Researcher: The target is DNA recombination-mediator protein A from Cyanophyceae.

Target sequence: MSQQSLDTITISDPSLDTLTQELAVIQQISSRRIALLGSRHVPIMHQQLIEMMSYALVLAGNRLLTSGAIGTNSAAIKGAMRADSNLLTVILPQSLSRQPQESRNQLEKVVHLIENTKNDHLSLGEASALCNSEIISRCDQLICFAFHDSNTLLQTCQEAEEQRKIVTLFYFD

Starting binder: MKEPKVGIHVYDEEKEVIEDGDENSFSIKLPLNKKEFKKYISVLIFIAAASGRDVELDIYRVKDGDKIYVRIDVVFLR

Predicted starting complex, target first:
């Protein structure tokens, strides 16, 4: 029997009962603000799942928030823009100029881009933590794709749970 | 309120199922690992439900050299 609060749902090893509960929550709320975050270094197959998730969420009319970090978040951006670029907001931990060139090419196409230039003096780790906190504050729900040793992302999920956000965690070994 | 439907179709061999110019379809290859396969299917079902659309999953066994993978084509319908 789950010990989780009514506002927070965590899926570490999905089961049918857990997925049914998650589906019921999603179906009750149309037009949510949903944060989608994932680990930086994931296999291509996981990136495909993230792209499909992002596409599906935006296709349903949700507003999607994500960071501009390379790898997984790039898949989230691609999926959201494939559905509706106007429903995507990307929040960068630092300025756009601090991003690698390949990421900059994608990010330049984002309609709603927020830069945190004030954090350029911080380490990327410090800036990313502040950025994740900002993303959590703006969302109703957080969906995470965590790879095996993604302690920072799991801490972000815990922060969201403490703020009473709906949290869905897909944990991959 | 209508509940979206998930159609699941299984084929013995790979076929061309990708629609021309289609922005609402995806294809993913999964290894034949029972634990990982169940996990990816569970995530795909979550994705289908999150879309609010009817979704078709076409599942093929794909031979790639001496390995066998499962290809799943996902189509989001109106």
């Amino acid at each position: 029997m789950s010990q989780q609060s009514l506002d927070t749902i965590t899926i570490s090893d999905p089961s049918l009962d857990t997925l049914t509960q998650e589906l019921a929550v999603i179906q009750q709320i149309s037009s949510r603000r949903i944060a989608l975050l994932g680990s930086r270094h994931v296999p291509i197959m996981h990136q495909q799942l993230i792209e499909m998730m992002s596409y599906a969420l935006v296709l349903a009319g949700n507003r999607l928030l994500t960071s501009g970090a390379i790898g997984t978040n790039s898949a989230a951006i691609k999926g959201a823009m494939r559905a509706d670029s106007n429903l995507l907001t990307v929040i960068l931990p630092q300025s756009l100029s601090r991003q690698p060139q390949e990421s900059r090419n994608q990010l330049e196409k984002v309609v709603h881009l927020i830069e945190n230039t004030k954090n350029d003096h911080l380490s990327l780790g410090e800036a990313s933590a502040l950025c994740n906190s900002e993303i959590i504050s703006r969302c109703d729900q957080l969906i995470c794709f965590a790879f095996h040793d993604s302690n920072t992302l799991l801490q972000t999920c815990q922060e969201a749970e403490e703020q009473r956000k709906i949290v869905t965690l897909f944990y991959f070994d | 309120m209508k509940e979206p439907k998930v159609g699941i179709h299984v084929y013995d061999e790979e076929k061309e199922v990708i629609e021309d110019g289609d922005e609402n379809s995806f294809s993913i290859k999964l290894p034949l690992n029972k634990k990982e396969f169940k996990k990816y299917i569970s995530v795909l079902i979550f994705i289908a439900a999150a879309s609010g659309r009817d979704v078709e999953l076409d599942i093929y066994r794909v031979k790639d050299g001496d390995k066998i993978y499962v290809r799943i084509d996902v189509v989001f319908l109106r």

Modeller: All structures and binding effects here are computed, not measured.

Researcher: The first trial gives the binder aspartate in place of Glu36, phenylalanine in place of Lys39 and aspartate in place of Ser51, all in its helix. On the target, Glu36 grazes Phe172, Lys39 meets Phe172 and hydrogen-bonds to Tyr171's backbone, and Ser51 touches Ala56. What happens?

Modeller: The modelled interaction gets much weaker. No reliable pose emerges, but losing lysine's bond or putting charge beside target Ala56 could be responsible. The starting binder remains the parent sequence, which changes only when a trial improves on it.

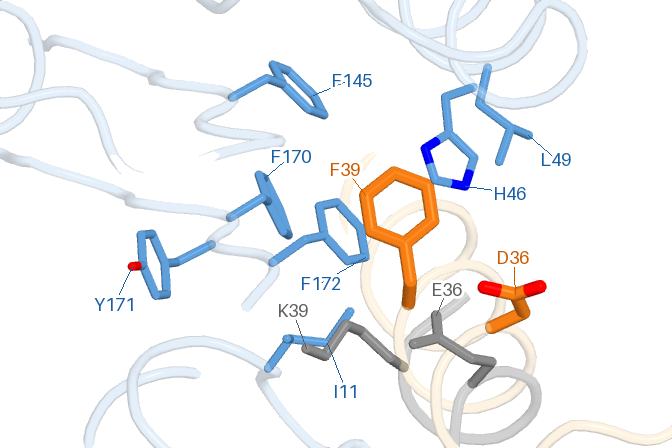
Phenylalanine in place of Lys39 and aspartate in place of Glu36 near target Tyr171 and Phe172, with old side chains gray, new ones orange and target residues blue. Throughout, dashed lines are the polar contacts of just the one model drawn; the description keeps to bonds found in a majority of the models.

Researcher: What about alanine in place of Pro4, a loop residue grazing target Gln27, and methionine in place of Ile47, a helix residue against target Leu49, Met52 and Met53?

Modeller: This is predicted to be very harmful. Ala4 makes no lasting contact, and Met47 meets target Met53 and Ala56, while binder Val43 and Phe46 lose some packing. Methionine may fit this hydrophobic patch less snugly than branched isoleucine.

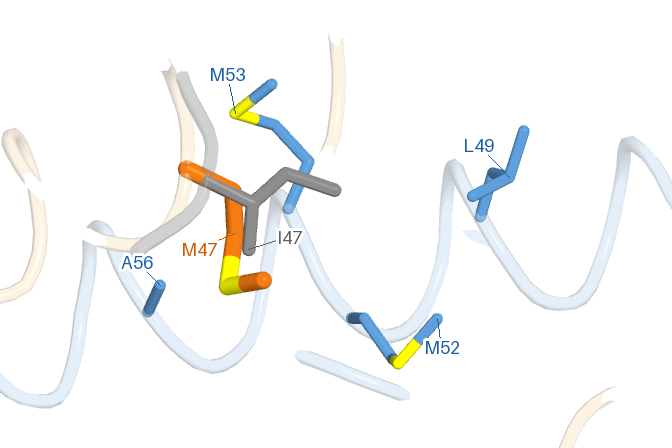
Methionine in place of Ile47, with target Leu49, Met52, Met53 and Ala56.

Researcher: Next come lysine in place of Pro4, phenylalanine in place of Tyr40 and aspartate in place of Arg53. Helix residue Tyr40 lies among target Met45, Leu49 and Phe172 and hydrogen-bonds to His46; loop residue Arg53 touches target Leu59.

Modeller: The modelled interaction gets far weaker. Phe40 still meets target His46 and Leu49, but Asp53 only grazes Leu59, and the binder shifts. The missing hydroxyl and a carboxylate beside leucine may both contribute.

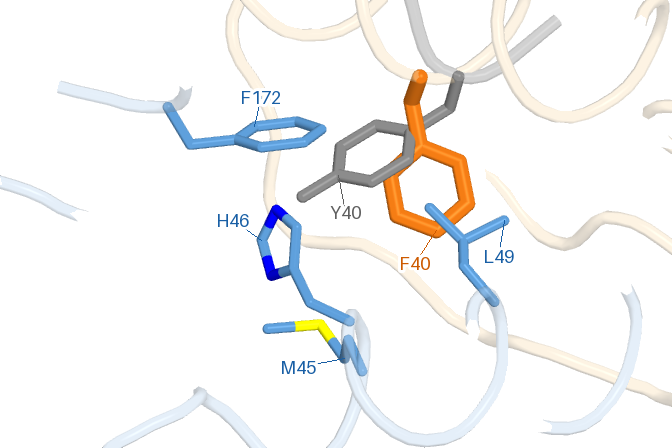
Phenylalanine in place of Tyr40, with target Met45, His46, Leu49 and Phe172.

Researcher: And histidine in place of Lys39, glycine in place of Ala49 and threonine in place of Ser51? These helix residues contact target Tyr171 and Phe172, Leu23, and Ala56, respectively.

Modeller: They are predicted to be very harmful. There is no dependable pose to explain why, though glycine could destabilize the helix.

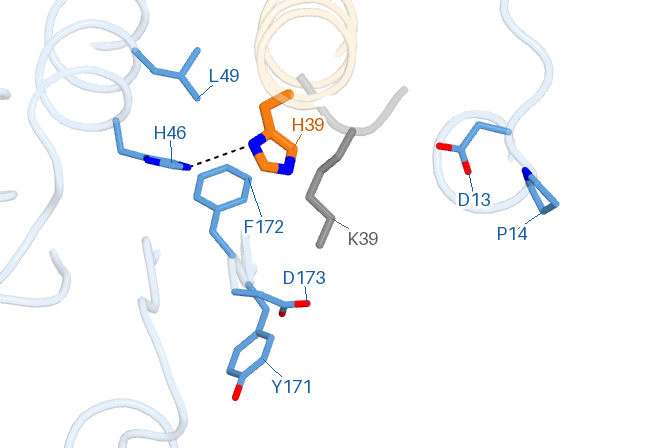
Histidine in place of Lys39, near target Tyr171 and Phe172.

Researcher: Consider arginine in place of Glu23, whose loop backbone bonds to target Arg82, and lysine in place of Ala50, a helix residue brushing target Ile26, Ala56, Leu57 and Ala60.

Modeller: The modelled interaction gets much weaker, and the binder's placement is uncertain. Lysine is probably too long and charged for that nonpolar recess, and arginine might repel target Arg82.

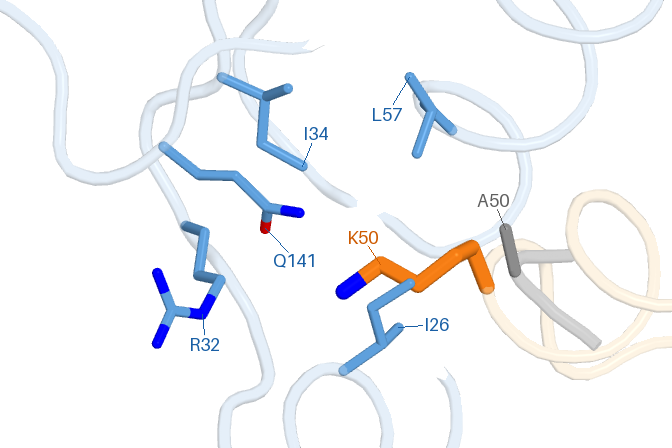
Lysine in place of Ala50, overlaid on the parent's pose near target Ile26, Arg32 and Leu57.

Researcher: What of glutamine in place of Asn24, asparagine in place of Arg53 and serine in place of Val74? Loop residue Asn24 skims target Tyr55 and Arg82, Arg53 meets target Leu59, and strand residue Val74 covers target Met52.

Modeller: The set is predicted to be harmful. Gln24 still skims target Tyr55 and Asn53 retains Leu59, but Ser74 scarcely reaches Met52, suggesting a cost from lost hydrophobic cover.

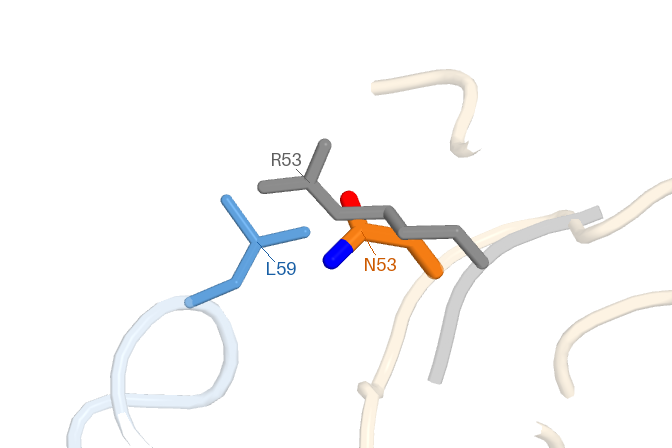
Asparagine in place of Arg53, beside target Leu59.

Researcher: Take leucine in place of Pro31, valine in place of Leu44 and leucine in place of Ile47. Strand residue Pro31 grazes target Met45; both helix residues contact target Leu49 and Met52.

Modeller: The modelled interaction gets far weaker, with no trustworthy pose. These mutations preserve hydrophobicity, so side-chain or backbone shape probably matters.

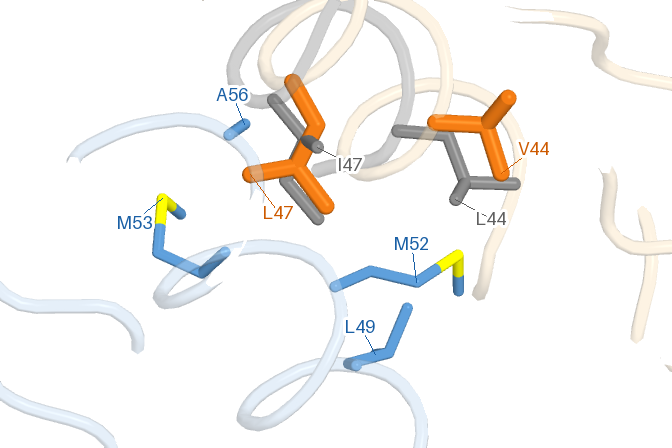
Leucine in place of Ile47 and valine in place of Leu44, overlaid on the parent's pose near target Leu49 and Met52.

Researcher: How about methionine in place of Lys29 and lysine in place of Leu30? Both strand residues touch target Met45, Lys29 only lightly.

Modeller: The pair is predicted to be harmful. Neither new residue holds a contact, and the shifted binder loses bonds to target His46, Gln48 and Asp173. Lysine likely makes a poor partner for methionine.

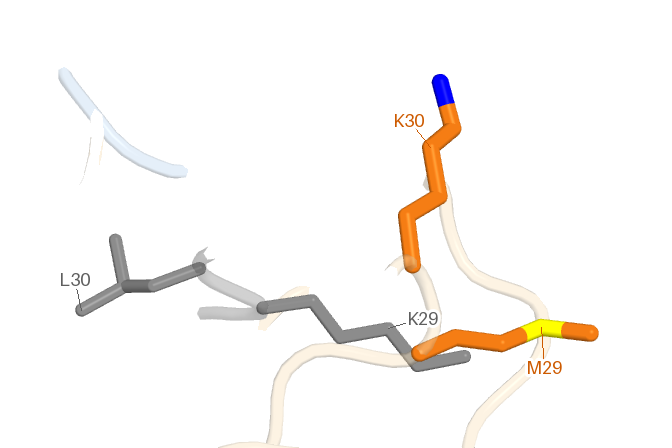
Lysine in place of Leu30 and methionine in place of Lys29, with the parent overlaid on the new pose.

Researcher: Then histidine in place of Phe26, valine in place of Leu30 and phenylalanine in place of Tyr40? Strand residue Phe26 rests against target Glu51, Met52, Tyr55 and Arg82; the other two share target Met45.

Modeller: The modelled interaction gets weaker. His26 keeps most packing and bonds to target Arg82, and Val30 retains Met45, but Phe40 loses target His46 and Phe172. Tyrosine's hydroxyl is again a suspect, though its effect is not isolated.

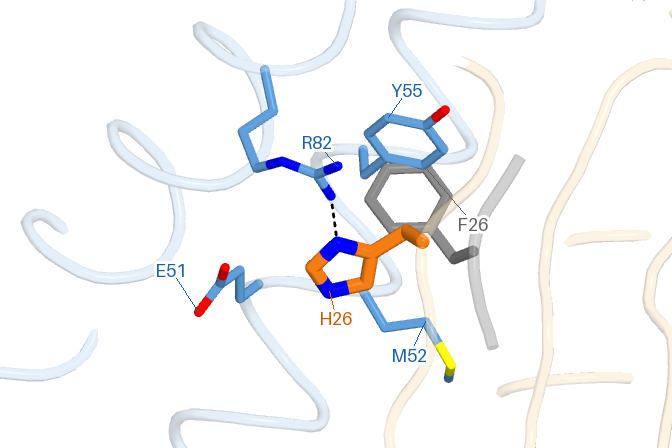
Histidine in place of Phe26 near target Tyr55 and Arg82, with the parent overlaid on the new pose.

Researcher: Now glutamate in place of Ser25, glycine in place of Ser42 and methionine in place of Ile47. Ser25's strand backbone bonds to target Arg82, helix residue Ser42 brushes target Pro14 and Leu19, and Ile47 occupies the patch around target Met52.

Modeller: These are predicted to be very harmful, leaving no credible pose. Glycine may loosen the helix while methionine disturbs its packing.

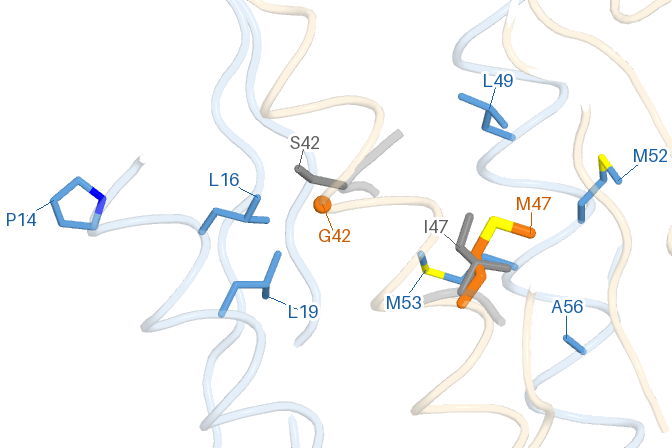
Methionine in place of Ile47 and glycine in place of Ser42, with target Pro14, Leu19 and Met52.

Researcher: What follows from lysine in place of Asp22, glutamine in place of Asn24 and leucine in place of Arg53? The first two loop residues graze target Arg82; Arg53 touches target Leu59.

Modeller: The trial is predicted to be harmless, but brings no gain and is not kept. Leu53 covers target Ala56, Leu59 and Ala60, and Gln24 meets target Tyr55 and Leu59. Lost bonds to target Tyr171 and Asp173 may offset that packing.

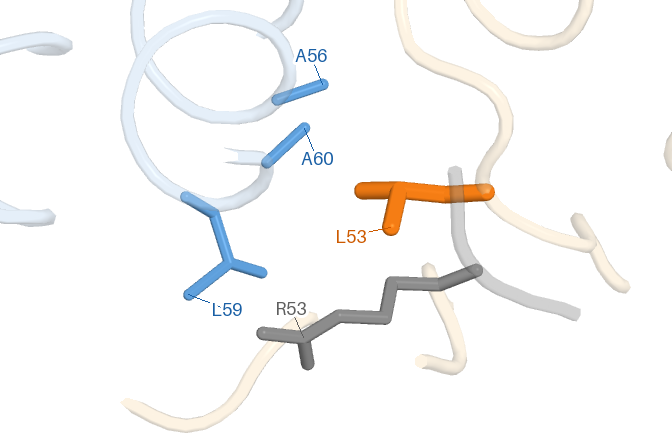
Leucine in place of Arg53, with target Ala56, Leu59 and Ala60.

Researcher: And leucine in place of Arg53 with tyrosine in place of Phe46? That helix ring sits among target Leu19, Glu22, Ile26, Met53, Thr168 and Phe170.

Modeller: The modelled interaction gets stronger, and both mutations enter the parent sequence. Tyr46 stays well packed and hydrogen-bonds to target Gln141 and Thr168, while Leu53 again covers its nonpolar patch. The hydroxyl plausibly satisfies polar groups in a largely hydrophobic pocket, although neither mutation is tested alone.

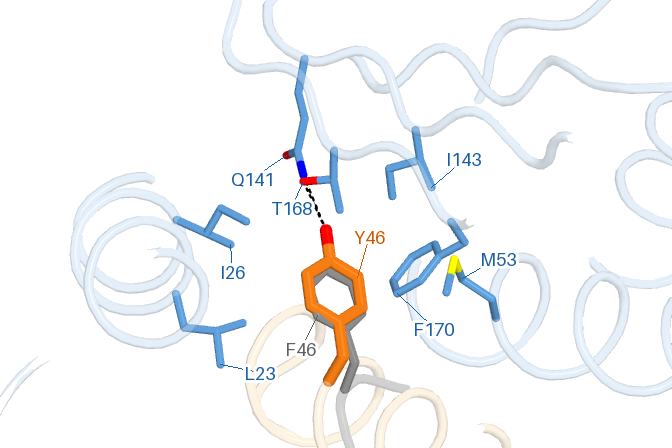
Tyrosine in place of Phe46, with target Gln141, Thr168 and Phe170.

Researcher: Next are tryptophan in place of Asp20, glycine in place of Glu23 and serine in place of Ala49. Loop residue Asp20 grazes target Arg82, Glu23's backbone bonds to it, and Ala49 touches target Leu23.

Modeller: This is predicted to be very harmful. Yet Trp20 gains packing around target Tyr55, Gly23 keeps its bond, and Ser49 adds a backbone bond to target Gln27. The pose shifts, but these contacts do not explain the loss.

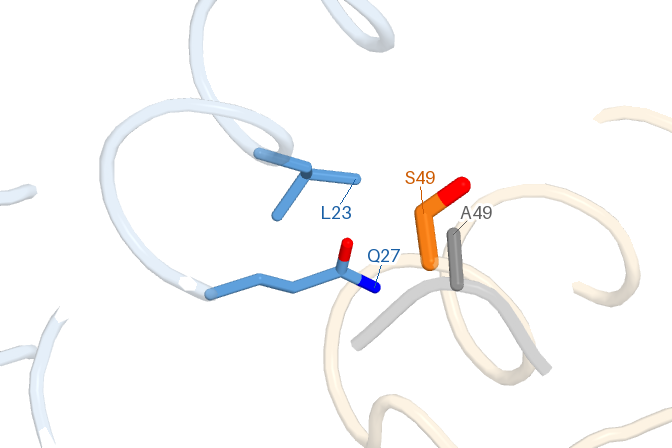
Serine in place of Ala49, beside target Leu23 and Gln27.

Researcher: What about lysine in place of His9, isoleucine in place of Lys15 and proline in place of Glu23? Of these loop residues, only Glu23 steadily contacts the target, at Arg82.

Modeller: Together they are predicted to be helpful, and all join the parent sequence. Ile15 meets target Ile44 and Met45, Pro23's backbone bonds to target Tyr55 and Arg82, and Lys9 has no steady partner. Binder Val17 also reaches target Ile44 and Gln48. Added hydrophobic cover and a stiffer loop could both contribute.

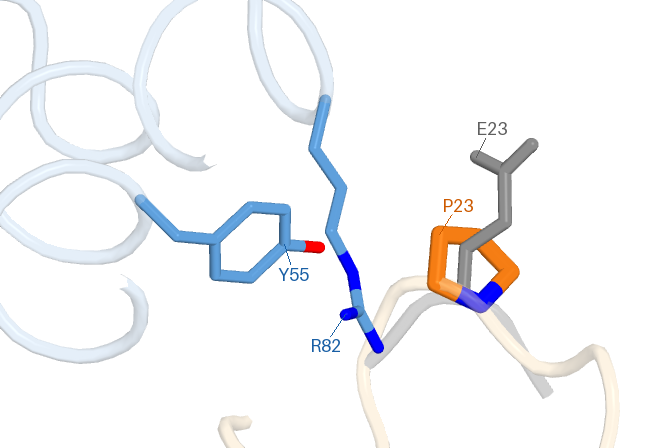
Proline in place of Glu23, with target Tyr55 and Arg82.

Researcher: How about glutamine in place of Asn24, which now hydrogen-bonds to target Tyr55, and glutamate in place of Ser25, whose backbone bonds to target Arg82?

Modeller: The modelled interaction gets weaker. Both bonds disappear, perhaps because longer side chains unsettle this loop's new arrangement.

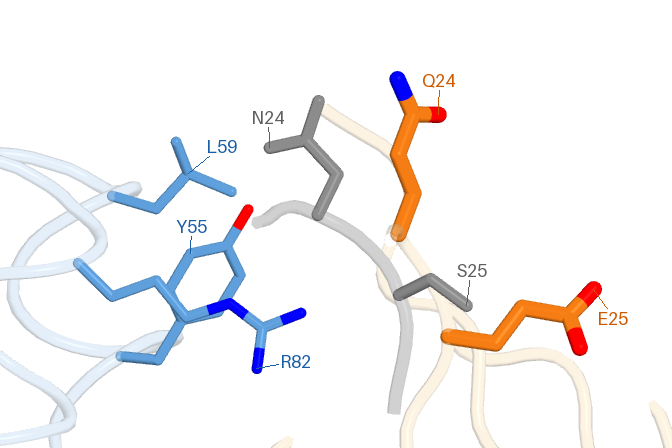
Glutamine in place of Asn24 and glutamate in place of Ser25, near target Tyr55 and Arg82.

Researcher: And glutamate in place of Val10, a loop residue against target Ile44, with methionine in place of Ile47, now against target Met52 and Met53?

Modeller: They are predicted to be very harmful. Glu10 forms a backbone bond with target Gln4 and Met47 adds target Ala56, but binder Ile15 and Val17 leave target Ile44. The charge may disrupt that hydrophobic cluster, and methionine may again fit poorly.

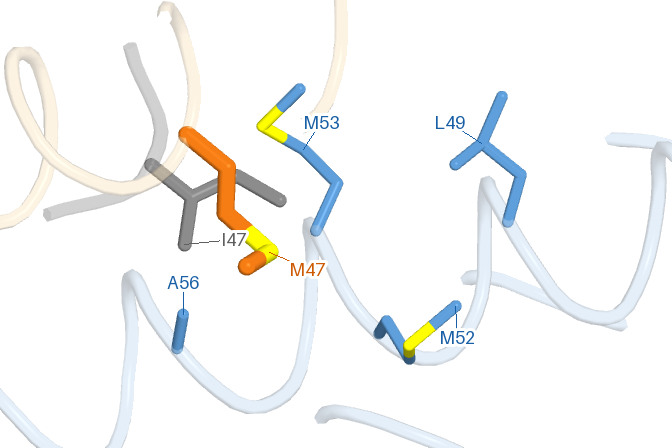
Methionine in place of Ile47, near target Met52, Met53 and Ala56.

Researcher: Which design is best overall?

Modeller: The one carrying lysine in place of His9, isoleucine in place of Lys15, proline in place of Glu23, tyrosine in place of Phe46 and leucine in place of Arg53. Its modelled interaction is much stronger than the starting binder's.

Final binder: MKEPKVGIKVYDEEIEVIEDGDPNSFSIKLPLNKKEFKKYISVLIYIAAASGLDVELDIYRVKDGDKIYVRIDVVFLR

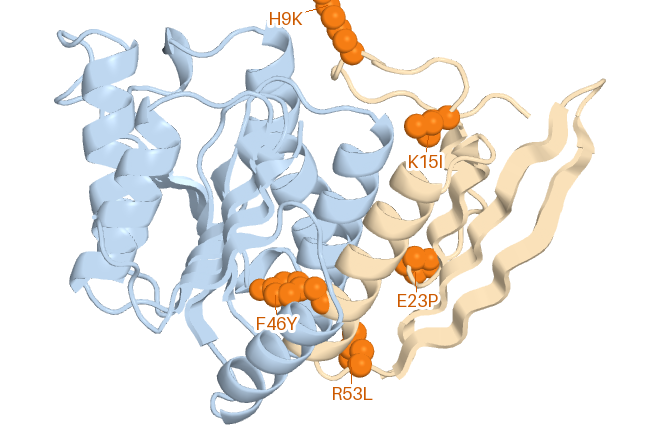
The final complex, with the target pale blue, the binder pale orange and mutated side chains as orange spheres.

Researcher: What does this target want from a binder?

Modeller: The predictions favor closely fitted hydrophobic side chains supported by hydrogen bonds, though grouped mutations leave individual roles uncertain. In the binder's helix, that means tyrosines at 40 and 46, branched Val43 and Ile47 against target Leu49, Met52 and Met53, and small residues at 49 to 51.

Elsewhere on the binder, they favor nonpolar Val10, Ile15, Val17 and Leu30 around target Ile44 and Met45, Phe26 and Val74 on target Met52, and Leu53 beside target Leu59. Binder residues 22 to 25 supply hydrogen bonds, mostly through backbone, to target Tyr55 and Arg82.

The predictions argue against methionine at binder position 47, glycine in the helix, longer side chains at 24 and 25 together, and charges facing nonpolar patches at 10, 30, 50 or 51.